# Supplementary Note: Sequence Changes in an Antibody Fv Directed at a Thermoprotei Cas2

## Sequences and site

The target is the CRISPR-associated endoribonuclease Cas2 from Thermoprotei, a member of a protein family that helps CRISPR systems store fragments of foreign DNA. The binder is an antibody Fv made of a heavy (VH) and a light (VL) variable domain. Every structure and every binding outcome below is computed; none is measured.

Target, Cas2: MFLITNIIKVKSIKNIVKKYLVVYDITDDKVRLKVSSILKDSGGTRIQYSAFILEVDEDILNEILLRIRRIIGSEKGKVVAIPLCKRDYERMITILHNYYLPREDEVVI

Starting binder, VH and VL: VH: QVQLKESGPGLVAPSQSLSITCTVSGFSLRSNAVNWVRQPPGKGLEWLGMILSARTIYYNSALKSRLSISKDNSKSQVFLKMNSLHTDDTARYYCAREGLIPLDYWGQGTTLTVSS VL: DIQMTQSPASLSASVGETVTITCRASGNSNSPSAWYQQKQGKSPQLLVYYTNELADGVPSRFSGSGSGTQYSLKINSLQPEDFGSYYCQHDDVDTVTFGGGTKLEIK

Predicted starting complex, target first:
């Protein structure tokens, strides 16, 4: 079943840039690569293999989500976008152990 | 109460330009895309293009050289411009909303006749 | 570009029959199918989106199915008000493609 819930409804007239945590779990490798490429090309900062921080206004976020919807198509997957206020972002807790993000020119599967 | 309404010139001579306006209400052009679709008499639907934002506009590749889509968010209007009209461009022109549900609301359409 | 082959182009059926219209993409189309009904002189109306989700107000005798490149619209127990044209739609990232249409005539 293809389900989209809690769609972000843009009602603001102002172009207020916010941080969004975008995480995804997509089964097909080619679709997953296309989604990560959109997020990277949109100026997203990768923080995990399937997680990005976007700094965009709501209009641009909606564009990105519409493009991702088209890319996912009928493939199995889930994408979550969570708005983050500055305070919550600054309080992020990170635990690392032998974890390295891919270099900028590497393909992430 | 989502609504879209197309307004155009009705009759235009060949080689002239078309300008059609889609006026929307009940939703924001900032958060929804608008698609343009035409239908020649007795024929099927042909996608013309869509606008997501001022920077992201897609066109039917066969018509791209003659098309321009733009919008004014503050006026809730989307504009279709087509140059170098041919009689084959005679059709009913629709605008339709795309959110995360594709093309869920359509205008009633406006007829363009290209005739000398 | 992806081409959509919709079949049949025209179809005659009696009230109460079950009909199926199919749509096949020529290549990799990742978008779920959508289906539209258009009665003569009217705008298209969304029937099905995301392959199998009925739009609001669409009778349950309509159903969509498919996967990959092949998609179908099924109408059970055909009614007189179901005559008209039907179109499938598939998307790619930067393109929308409609099928050629199926004219459904009620005998």
């Amino acid at each position: 079943m293809f389900l989209i819930t809690n769609i972000i409804k843009v009602k603001s007239i102002k172009n207020i840039v916010k941080k969004y945590l975008v995480v995804y779990d997509i089964t097909d490798d080619k679709v997953r690569l296309k989604v990560s490429s959109i997020l990277k090309d949109s100026g997203g900062t990768r923080i995990q293999y399937s997680a990005f921080i976007l700094e965009v206004d709501e209009d641009i976020l909606n564009e990105i989500l519409l493009r991702i919807r088209r890319i996912i198509g009928s493939e199995k997957g889930k994408v979550v976008a969570i708005p983050l206020c500055k305070r919550d972002y600054e309080r992020m807790i990170t635990i690392l152990h032998n974890y390295y993000l891919p270099r900028e020119d590497e393909v992430v599967i | 109460q989502v609504q879209l309404k197309e307004s155009g010139p009705g009759l235009v001579a060949p080689s002239q330009s078309l300008s059609i306006t889609c006026t929307v209400s009940g939703f924001s052009l900032r958060s929804n895309a608008v698609n343009w679709v035409r239908q020649p008499p007795g024929k099927g639907l042909e996608w013309l293009g869509m606008i997501l934002s001022a920077r992201t506009i897609y066109y039917n590749s066969a018509l791209k050289s003659r098309l321009s889509i733009s919008k004014d968010n503050s006026k809730s209007q989307v504009f279709l411009k087509m140059n170098s009209l041919h009689t084959d461009d005679t059709a009913r022109y629709y605008c339709a909303r795309e959110g995360l549900i594709p093309l869920d609301y359509w205008g009633q359409g406006t007829t363009l006749t290209v005739s000398s | 570009d992806i081409q959509m082959t919709q079949s049949p182009a025209s179809l005659s059926a009696s009230v109460g029959e079950t009909v199926t219209i199919t749509c096949r993409a020529s290549g990799n189309s990742n978008s779920p199918s959508a289906w539209y009904q258009q009665k003569q002189g009217k705008s298209p109306q969304l029937l099905v989106y995301y392959t199998n989700e009925l739009a609001d107000g669409v009778p349950s005798r309509f159903s969509g199915s498919g996967s990959g490149t092949q998609y179908s619209l099924k109408i059970n127990s055909l009614q007189p008000e179901d005559f008209g044209s039907y179109y499938c739609q598939h998307d790619d990232v930067d393109t929308v493609t409609f099928g050629g249409g199926t004219k459904l005539e009620i005998k």

Residues are numbered sequentially along each chain shown, so antibody positions do not follow a standard scheme. Binder residues always carry the label VH or VL; residues without it belong to Cas2.

The surface in question is mostly helical and strongly charged. D59 and E63 supply negative charge, R67, R69 and R70 supply positive charge, and L65 and L66 add greasy surface among them. K30 and K34 lie on another helical stretch, and G73 and S74 sit in a loop. In the starting model, VH R30 pairs with D59, VH S53 hydrogen-bonds to E63, and VH E98 and VL D91 both form salt bridges with R69 and R70. VH L100 packs against I4, I7 and L66. Each mutant below is made from the baseline, meaning the best design so far.

## CDR-H2, CDR-L3 and CDR-H3 around the arginines

The first mutation is VH L52S, in CDR-H2. In the baseline, VH L52 packs against E63 and L66. Under L52S, binding to the target is predicted to be worse, and the baseline stands. The model does not place the mutant reliably, so its contacts cannot be read. A likely reason is that serine is smaller and more polar than leucine, and so covers L66 less well.

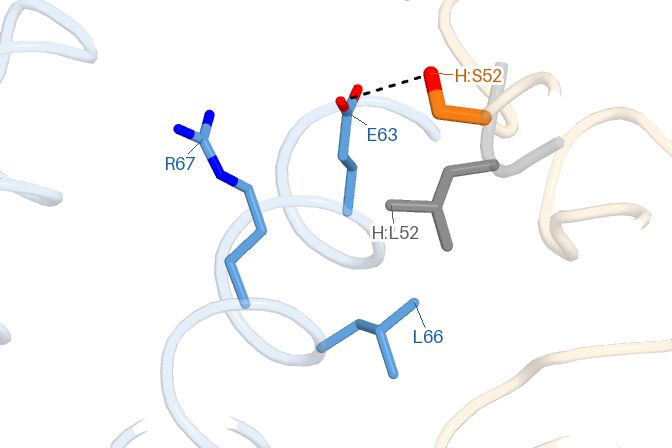
Close-up of VH L52S, with the old side chain in gray, the new one in orange and Cas2 residues E63, L66 and R67 in blue. Here and below, any dashes link polar atoms that lie close in one sampled model; some don't hold up in repeat predictions, and the text doesn't count them.

The next mutation is VL D91F, in CDR-L3, where the aspartate forms salt bridges with R69 and R70. If D91F is tested, it should come out far ahead of the baseline, according to the prediction, and it becomes the new baseline. VL F91 now packs against R70. An aromatic ring can sit favorably against an arginine's charged group, which may outweigh the lost salt bridges. The whole pose also shifts, however: VH R55 reaches I60 and E63, and the VH R30 backbone hydrogen-bonds to N62, while VH E98 loses R69. The gain therefore cannot be assigned to the new ring contact alone.

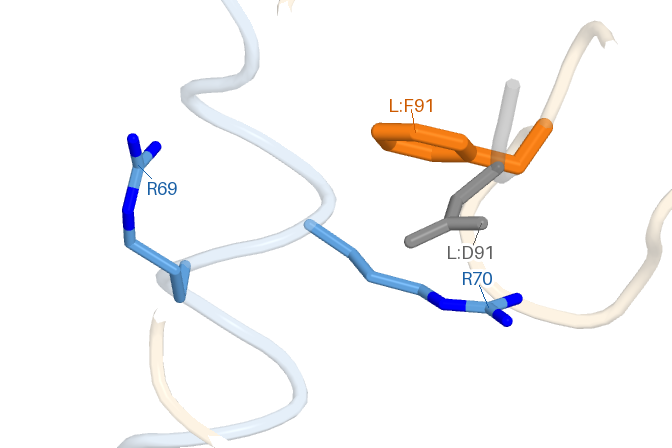
Close-up of VL D91F beside Cas2 residues R69 and R70.

VH L103M lies in CDR-H3, at a position with no steady contact to Cas2. The L103M mutant is built from the baseline. Toward the target, it is predicted to be neither stronger nor weaker, and it is not carried forward. The methionine also finds no steady partner, which fits an exchange of two greasy side chains away from the contact surface. A backbone hydrogen bond from VL T95 to R70 disappears, with no visible effect on the outcome.

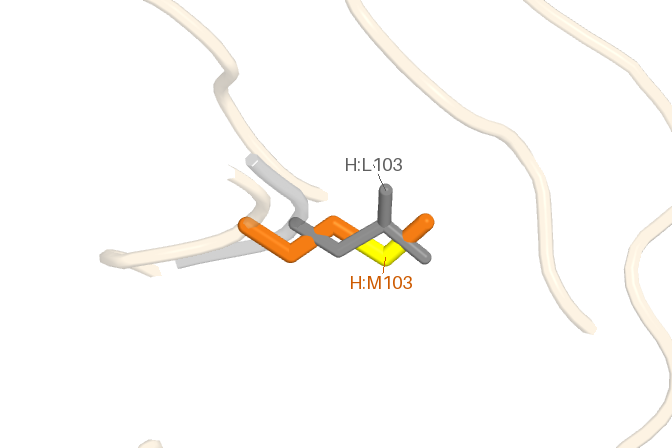
Close-up of VH L103M, where no Cas2 residue is close enough to be drawn.

## CDR-H2 and CDR-H3 along the helix

The next mutant combines VH L52F and VH L100F. In the current baseline, VH L52 packs against E63 and R67, while VH L100 packs against R69 and hydrogen-bonds to it through its backbone. VH L52F with L100F on the target: probable improvement, and the pair becomes the baseline. VH F52 now covers E63, L66 and R67, and VH F100 covers L65, L66 and R69. Larger aromatic side chains plausibly bury more of the leucines while still lying against the arginines. The two mutations arrive together, so neither can claim the gain.

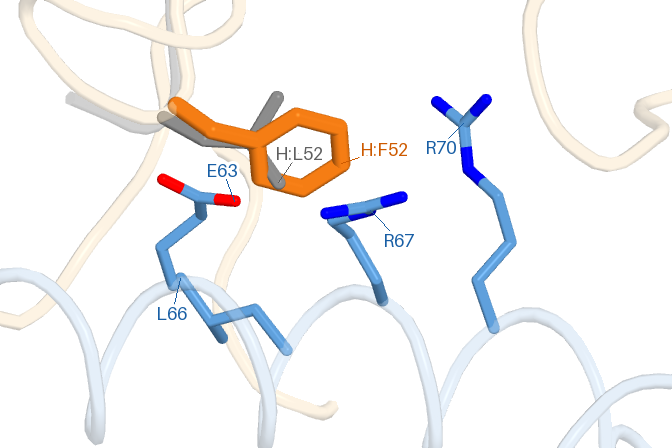
Close-up of VH L52F beside Cas2 residues E63, L66, R67 and R70.

Four VH mutations follow together: S53N, R55V, Y58W and F100H. VH S53 hydrogen-bonds to E63 and packs on it. VH R55 forms a salt bridge with E63, hydrogen-bonds to S42 and packs against I60, though it also lies near the like-charged R67. VH Y58 makes only slight contact with R67, and VH F100 covers L65, L66 and R69. If these four changes are made, the binder is expected to bind the target far worse, so the baseline stays. The mutant has no dependable modelled pose. Valine cannot replace the charge that VH R55 offers E63, which may contribute, but the four effects cannot be separated.

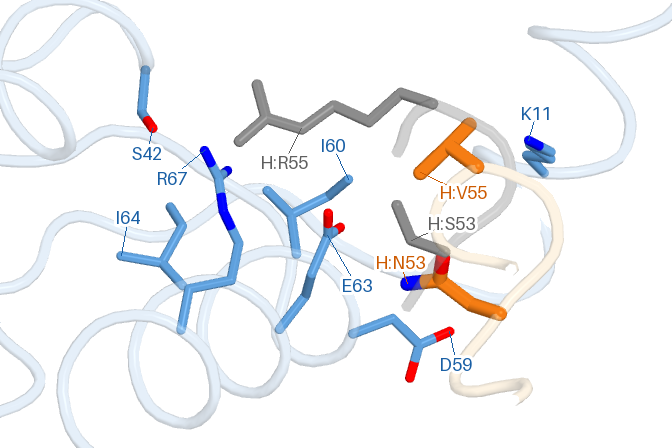
Close-up of VH S53N and R55V, with Cas2 residues including S42, D59, I60, E63 and R67.

## CDR-L1 and the tip of CDR-H2

This mutant carries VH A54G, VH I57T, VL N30Y and VL S31G. VH A54, VH I57 and VL S31 have no steady contact with Cas2, and VL N30 only grazes K30. Under these four mutations, binding to the target is predicted to be better, and the mutant becomes the baseline. VH G54 now forms a backbone-to-backbone hydrogen bond with D59 and a second backbone hydrogen bond to E63. VL Y30 hydrogen-bonds to K34 and packs against it. The side chain of VH S53 turns from the E63 side chain to the backbones of D59 and E63, and VH Y58 gains a hydrogen bond to R67. Tyrosine's size and polar hydroxyl suit a lysine, and glycine may let the CDR-H2 backbone come close, but the credit is shared. VH T57 and VL G31 still touch nothing steadily.

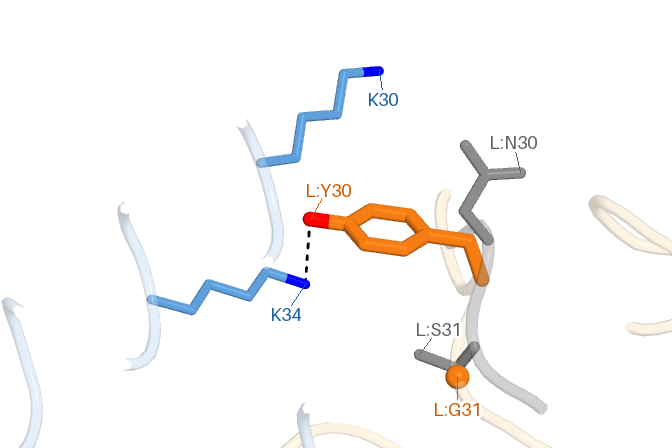
Close-up of VL N30Y and S31G beside Cas2 residues K30 and K34.

The next combination is VH G54F, VH F100V, VL P32Y and VL F91Q. VH G54 makes the two backbone bonds just described, VH F100 covers L65, L66 and R69, VL P32 packs on G73, and VL F91 packs on R70. If this mutant is tested, it should come out far behind the baseline, by prediction, and it is set aside. It does gain contacts: VL Y32 reaches I71, I72, G73 and E75, and VH F54 packs on D59, I60 and E63. Yet VH V100 keeps only R69, and the backbone bond between VH position 54 and D59 is gone. Losing the leucine contacts to a smaller side chain is one plausible cause among several.

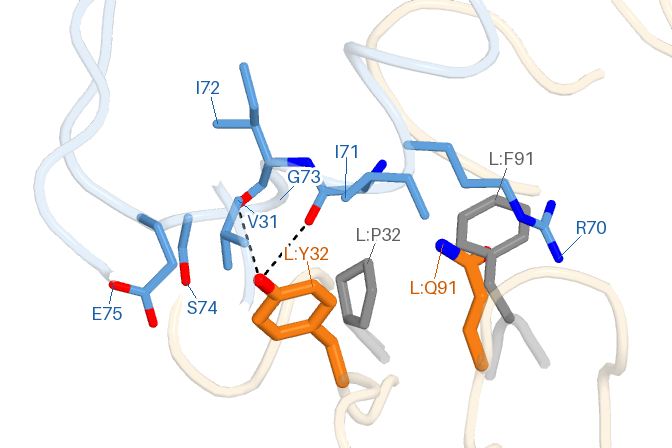
Close-up of VL P32Y and F91Q, with Cas2 residues including R70, I71, I72, G73 and E75.

## CDR-L3 and the heavy-chain loops

VL D94Y is a single mutation in CDR-L3, where the aspartate lies at the edge of the interface and brushes R70. The D94Y mutant is built from the baseline. Toward the target, it is predicted to be the weaker binder, and the baseline is unchanged. The tyrosine brushes R70 just as lightly, and VL Y30 even gains contact with V31, so the contacts do not explain the result. Removing a negative charge near the arginines may matter.

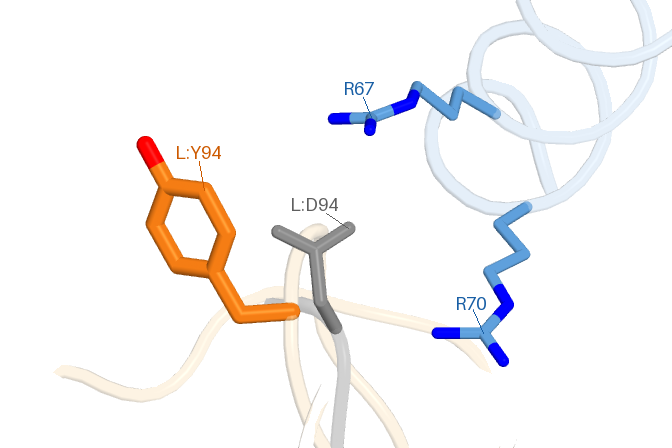
Close-up of VL D94Y beside Cas2 residues R67 and R70.

The next mutant joins VH F52L, VH F100L and VL Y30N, which restore the starting residues at all three positions. VH F52 packs on E63, L66 and R67, VH F100 on L65, L66 and R69, and VL Y30 on K34, to which it also hydrogen-bonds. These three together on the target: probable impairment, so the baseline holds. VH L52 no longer reaches L66, VH L100 keeps only R69, and VL N30 merely grazes K34. The simplest inference is that smaller side chains cover less of the surface. The backbone pairing of VH G54 with D59 and the contacts of VH Y58 with R67 are lost too.

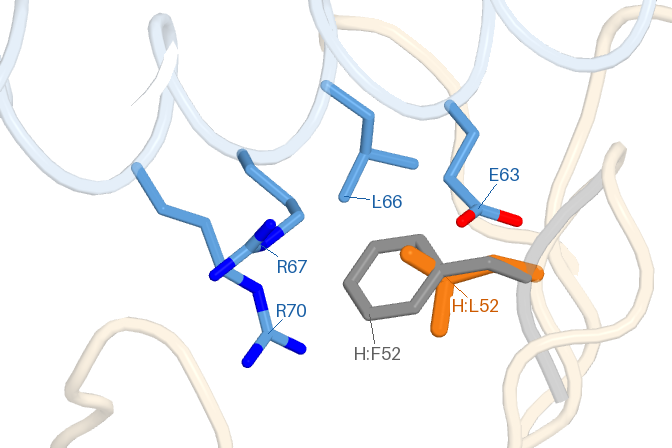
Close-up of VH F52L beside Cas2 residues E63, L66, R67 and R70.

VH A33W, VH E98L and VL D94Y are then combined. VH A33 lightly touches L66, VH E98 forms a salt bridge with R70, and VL D94 skims R70. If these changes are made, the binder is predicted to bind the target far worse, and the baseline remains. No trustworthy placement is available for the mutant. Two negative charges near R70 are removed at once, a likely cost, though the bulky tryptophan could also contribute.

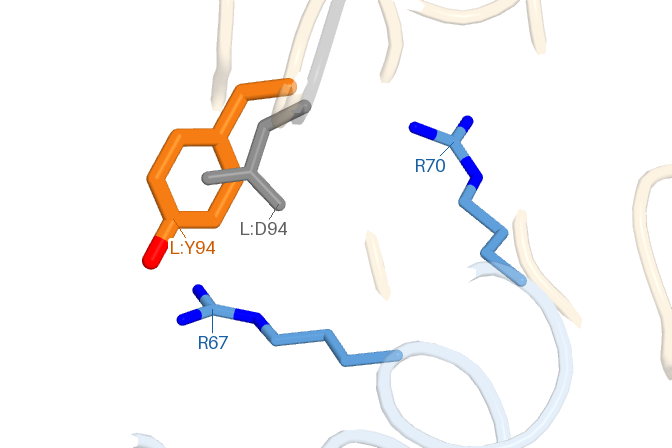
Close-up of VL D94Y laid onto the earlier design's pose, beside Cas2 residues R67 and R70.

## CDR-H1 and CDR-H2 beside D59

The next mutant has four VH mutations: R30G, S31G, R55K and F100Y. VH R30 forms a salt bridge with D59, packs on it, hydrogen-bonds to N15 and holds N62 through its backbone. VH S31 lightly touches N62 and L66, VH R55 lightly touches E63, and VH F100 packs on L65, L66 and R69. Under these mutations, binding to the target is predicted to be worse, and the baseline is kept. VH G30 retains only the backbone bond to N62, while positions 31, 55 and 100 keep much the same contacts. The lost charge pairing with D59 is therefore the most visible candidate, though not an isolated cause.

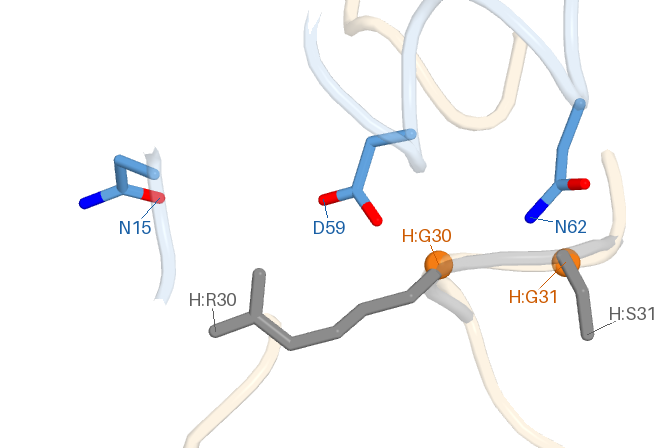
Close-up of VH R30G and S31G beside Cas2 residues N15, D59 and N62.

VH S53R, VH G54I and VL Y30H come next. The VH S53 side chain hydrogen-bonds to the backbones of D59 and E63, VH G54 pairs with the same two residues through its own backbone, and VL Y30 holds K34. If this mutant is tested, it should come out far behind the baseline, the prediction says, and it is not adopted. Its pose is too uncertain to interpret. Much larger side chains at VH 53 and 54 may not fit where small residues sit close to the target.

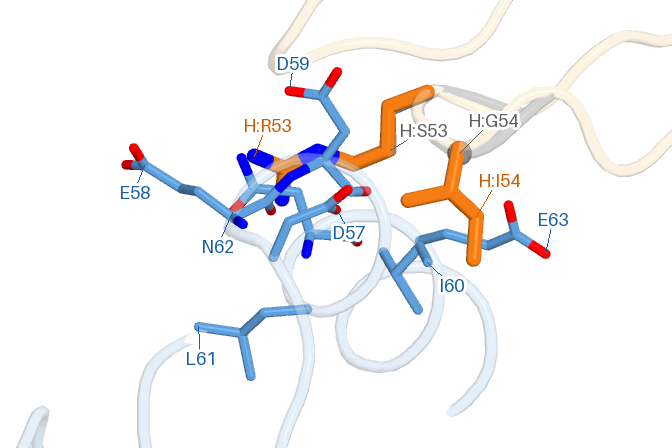
Close-up of VH S53R and G54I laid onto the earlier design's pose, with Cas2 residues including D57, D59, I60 and E63.

The following mutant pairs VH N32H with VH G54K. VH N32 barely meets L66, and VH G54 makes its usual backbone bonds to D59 and E63. The mutant is built from the baseline. Toward the target, it is predicted to be much the weaker binder, and the baseline stays. VH K54 gains a salt bridge with D57, packs on I60 and keeps the backbone bond to E63, but the bond to D59 is lost. VH H32 has no steady contact. The new charge pair apparently does not repay the disturbance, since VH R30 also loses N62 and the VH S53 side chain loses the E63 backbone.

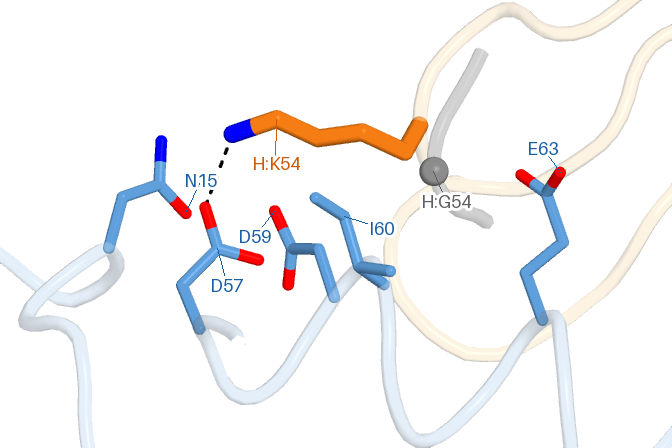
Close-up of VH G54K beside Cas2 residues N15, D57, D59, I60 and E63.

## CDR-L3 and CDR-L1 near the lysines

VL D92N changes a CDR-L3 residue with no steady contact to Cas2. VL D92N on the target: probable wash, and the baseline is retained. The asparagine only skims R70. Removing the charge appears to cost little where the side chain has no firm partner.

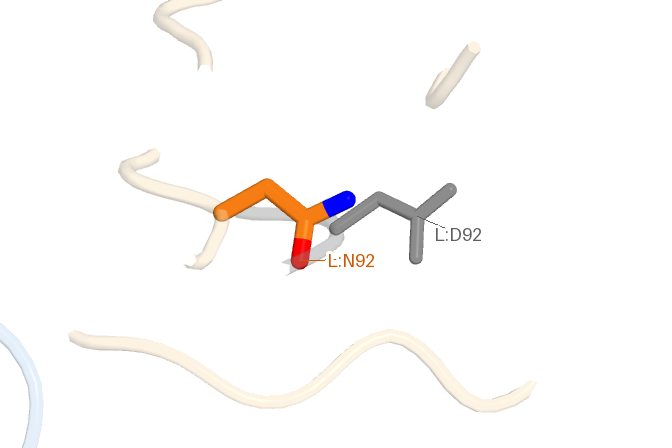
Close-up of VL D92N, where no Cas2 residue is close enough to be drawn.

The next mutant combines VH G54A, VH F100Y and VL F91V. VH G54 bonds to D59 and E63 through its backbone, VH F100 covers L65, L66 and R69, and VL F91 packs on R70. If these changes are made, the binder is expected to bind the target worse, so the baseline persists. VH A54 packs on D59, I60 and E63 but loses the backbone bond to D59. VH Y100 no longer reaches L65, and VL V91 still meets R70. Valine lacks the aromatic ring that suits an arginine, one possible factor among the three.

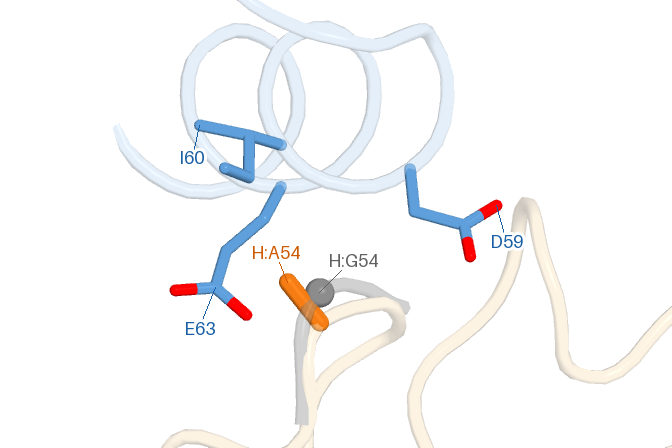
Close-up of VH G54A beside Cas2 residues D59, I60 and E63.

VH G99S, VL Y30R and VL V93E follow. VH G99 just reaches L66, VL Y30 holds K34, and VL V93 lightly touches R70. Under these three mutations, binding to the target is predicted to be essentially unaffected, and the baseline does not change. VL R30 forms salt bridges with D28 and E75 but sits near the like-charged K30, so gain and cost may offset each other. VL E93 packs on I71 and hydrogen-bonds to R70 through its backbone, without a salt bridge. VH S99 behaves like the glycine, and VH Y58 loses R67.

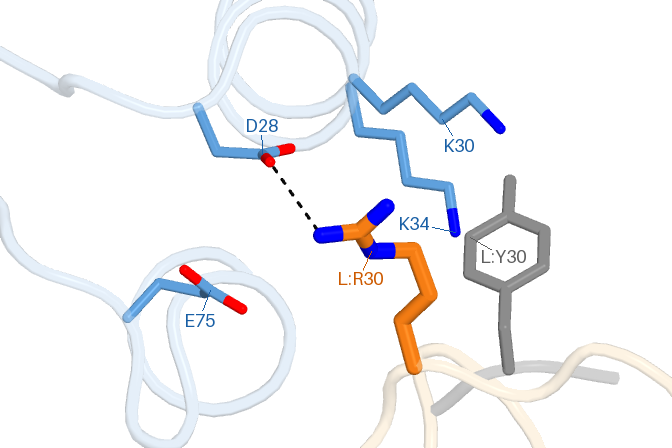
Close-up of VL Y30R beside Cas2 residues D28, K30, K34 and E75.

The next mutant carries VH Y58E, VL P32S and, again, VL V93E. VH Y58 packs on R67 and hydrogen-bonds to it, VL P32 packs on G73, and VL V93 lightly touches R70. If this mutant is tested, it should come out ahead of the baseline, by prediction, and it becomes the new baseline. VH E58 forms a salt bridge with R67. VL E93 now forms salt bridges with K34 and R67, packs on I38, R67 and I71, and hydrogen-bonds to R70 through its backbone. VL S32 makes only slight contact with G73 and S74. Negative side chains placed among positive ones offer a natural explanation, but the contribution of each mutation remains unresolved.

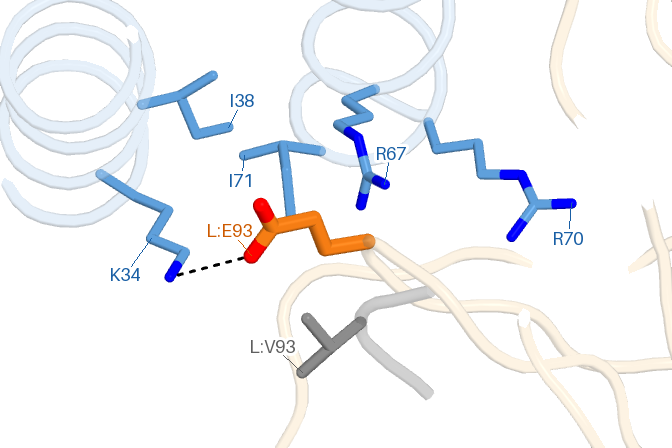
Close-up of VL V93E, with the old binder laid onto the new pose, beside Cas2 residues K34, I38, R67, R70 and I71.

## What this site asks of a binder

That last mutant is the best design overall, and it is predicted to bind far better than the starting Fv.

Final binder, VH and VL: VH: QVQLKESGPGLVAPSQSLSITCTVSGFSLRSNAVNWVRQPPGKGLEWLGMIFSGRTTEYNSALKSRLSISKDNSKSQVFLKMNSLHTDDTARYYCAREGFIPLDYWGQGTTLTVSS VL: DIQMTQSPASLSASVGETVTITCRASGNSYGSSAWYQQKQGKSPQLLVYYTNELADGVPSRFSGSGSGTQYSLKINSLQPEDFGSYYCQHFDEDTVTFGGGTKLEIK

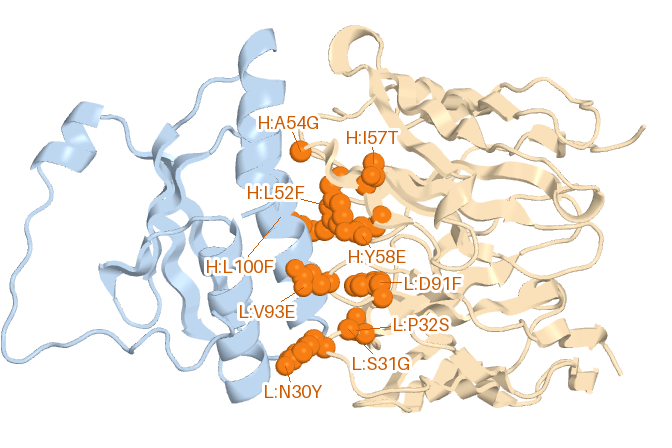
The whole final complex, with Cas2 in pale blue, the binder in pale orange and the side chains that differ from the start as orange spheres.

The predictions favor broad aromatic side chains over the leucines and arginines. Phenylalanine at VH 52 and VH 100 does best in the combinations seen. Serine at VH 52 is unfavorable on its own, and leucine, valine, histidine or tyrosine at VH 100 appears only in weaker mutants after phenylalanine is in place. At VL 91, phenylalanine against R70 has the clearest support, because it arrives alone, although with a shift in pose.

Beside D59 and E63, the predictions favor arginine at VH 30, serine at VH 53 and glycine at VH 54. Alanine, phenylalanine, isoleucine and lysine at VH 54 all occur in weaker mutants, though always in company, so bulk there is best avoided with some reserve.

Around K34, R67 and R70, negative charge seems useful where it finds a partner: glutamate at VH 58, VH 98 and VL 93. VL V93E is also part of a mutant with no predicted gain, so its value seems to depend on pose or on neighboring changes. VL D94 is better kept than replaced by tyrosine. At VL 30, tyrosine suits the lysines; asparagine and histidine accompany losses, and arginine accompanies no change. VH 103 and VL 92 tolerate the single changes seen, and so offer little leverage.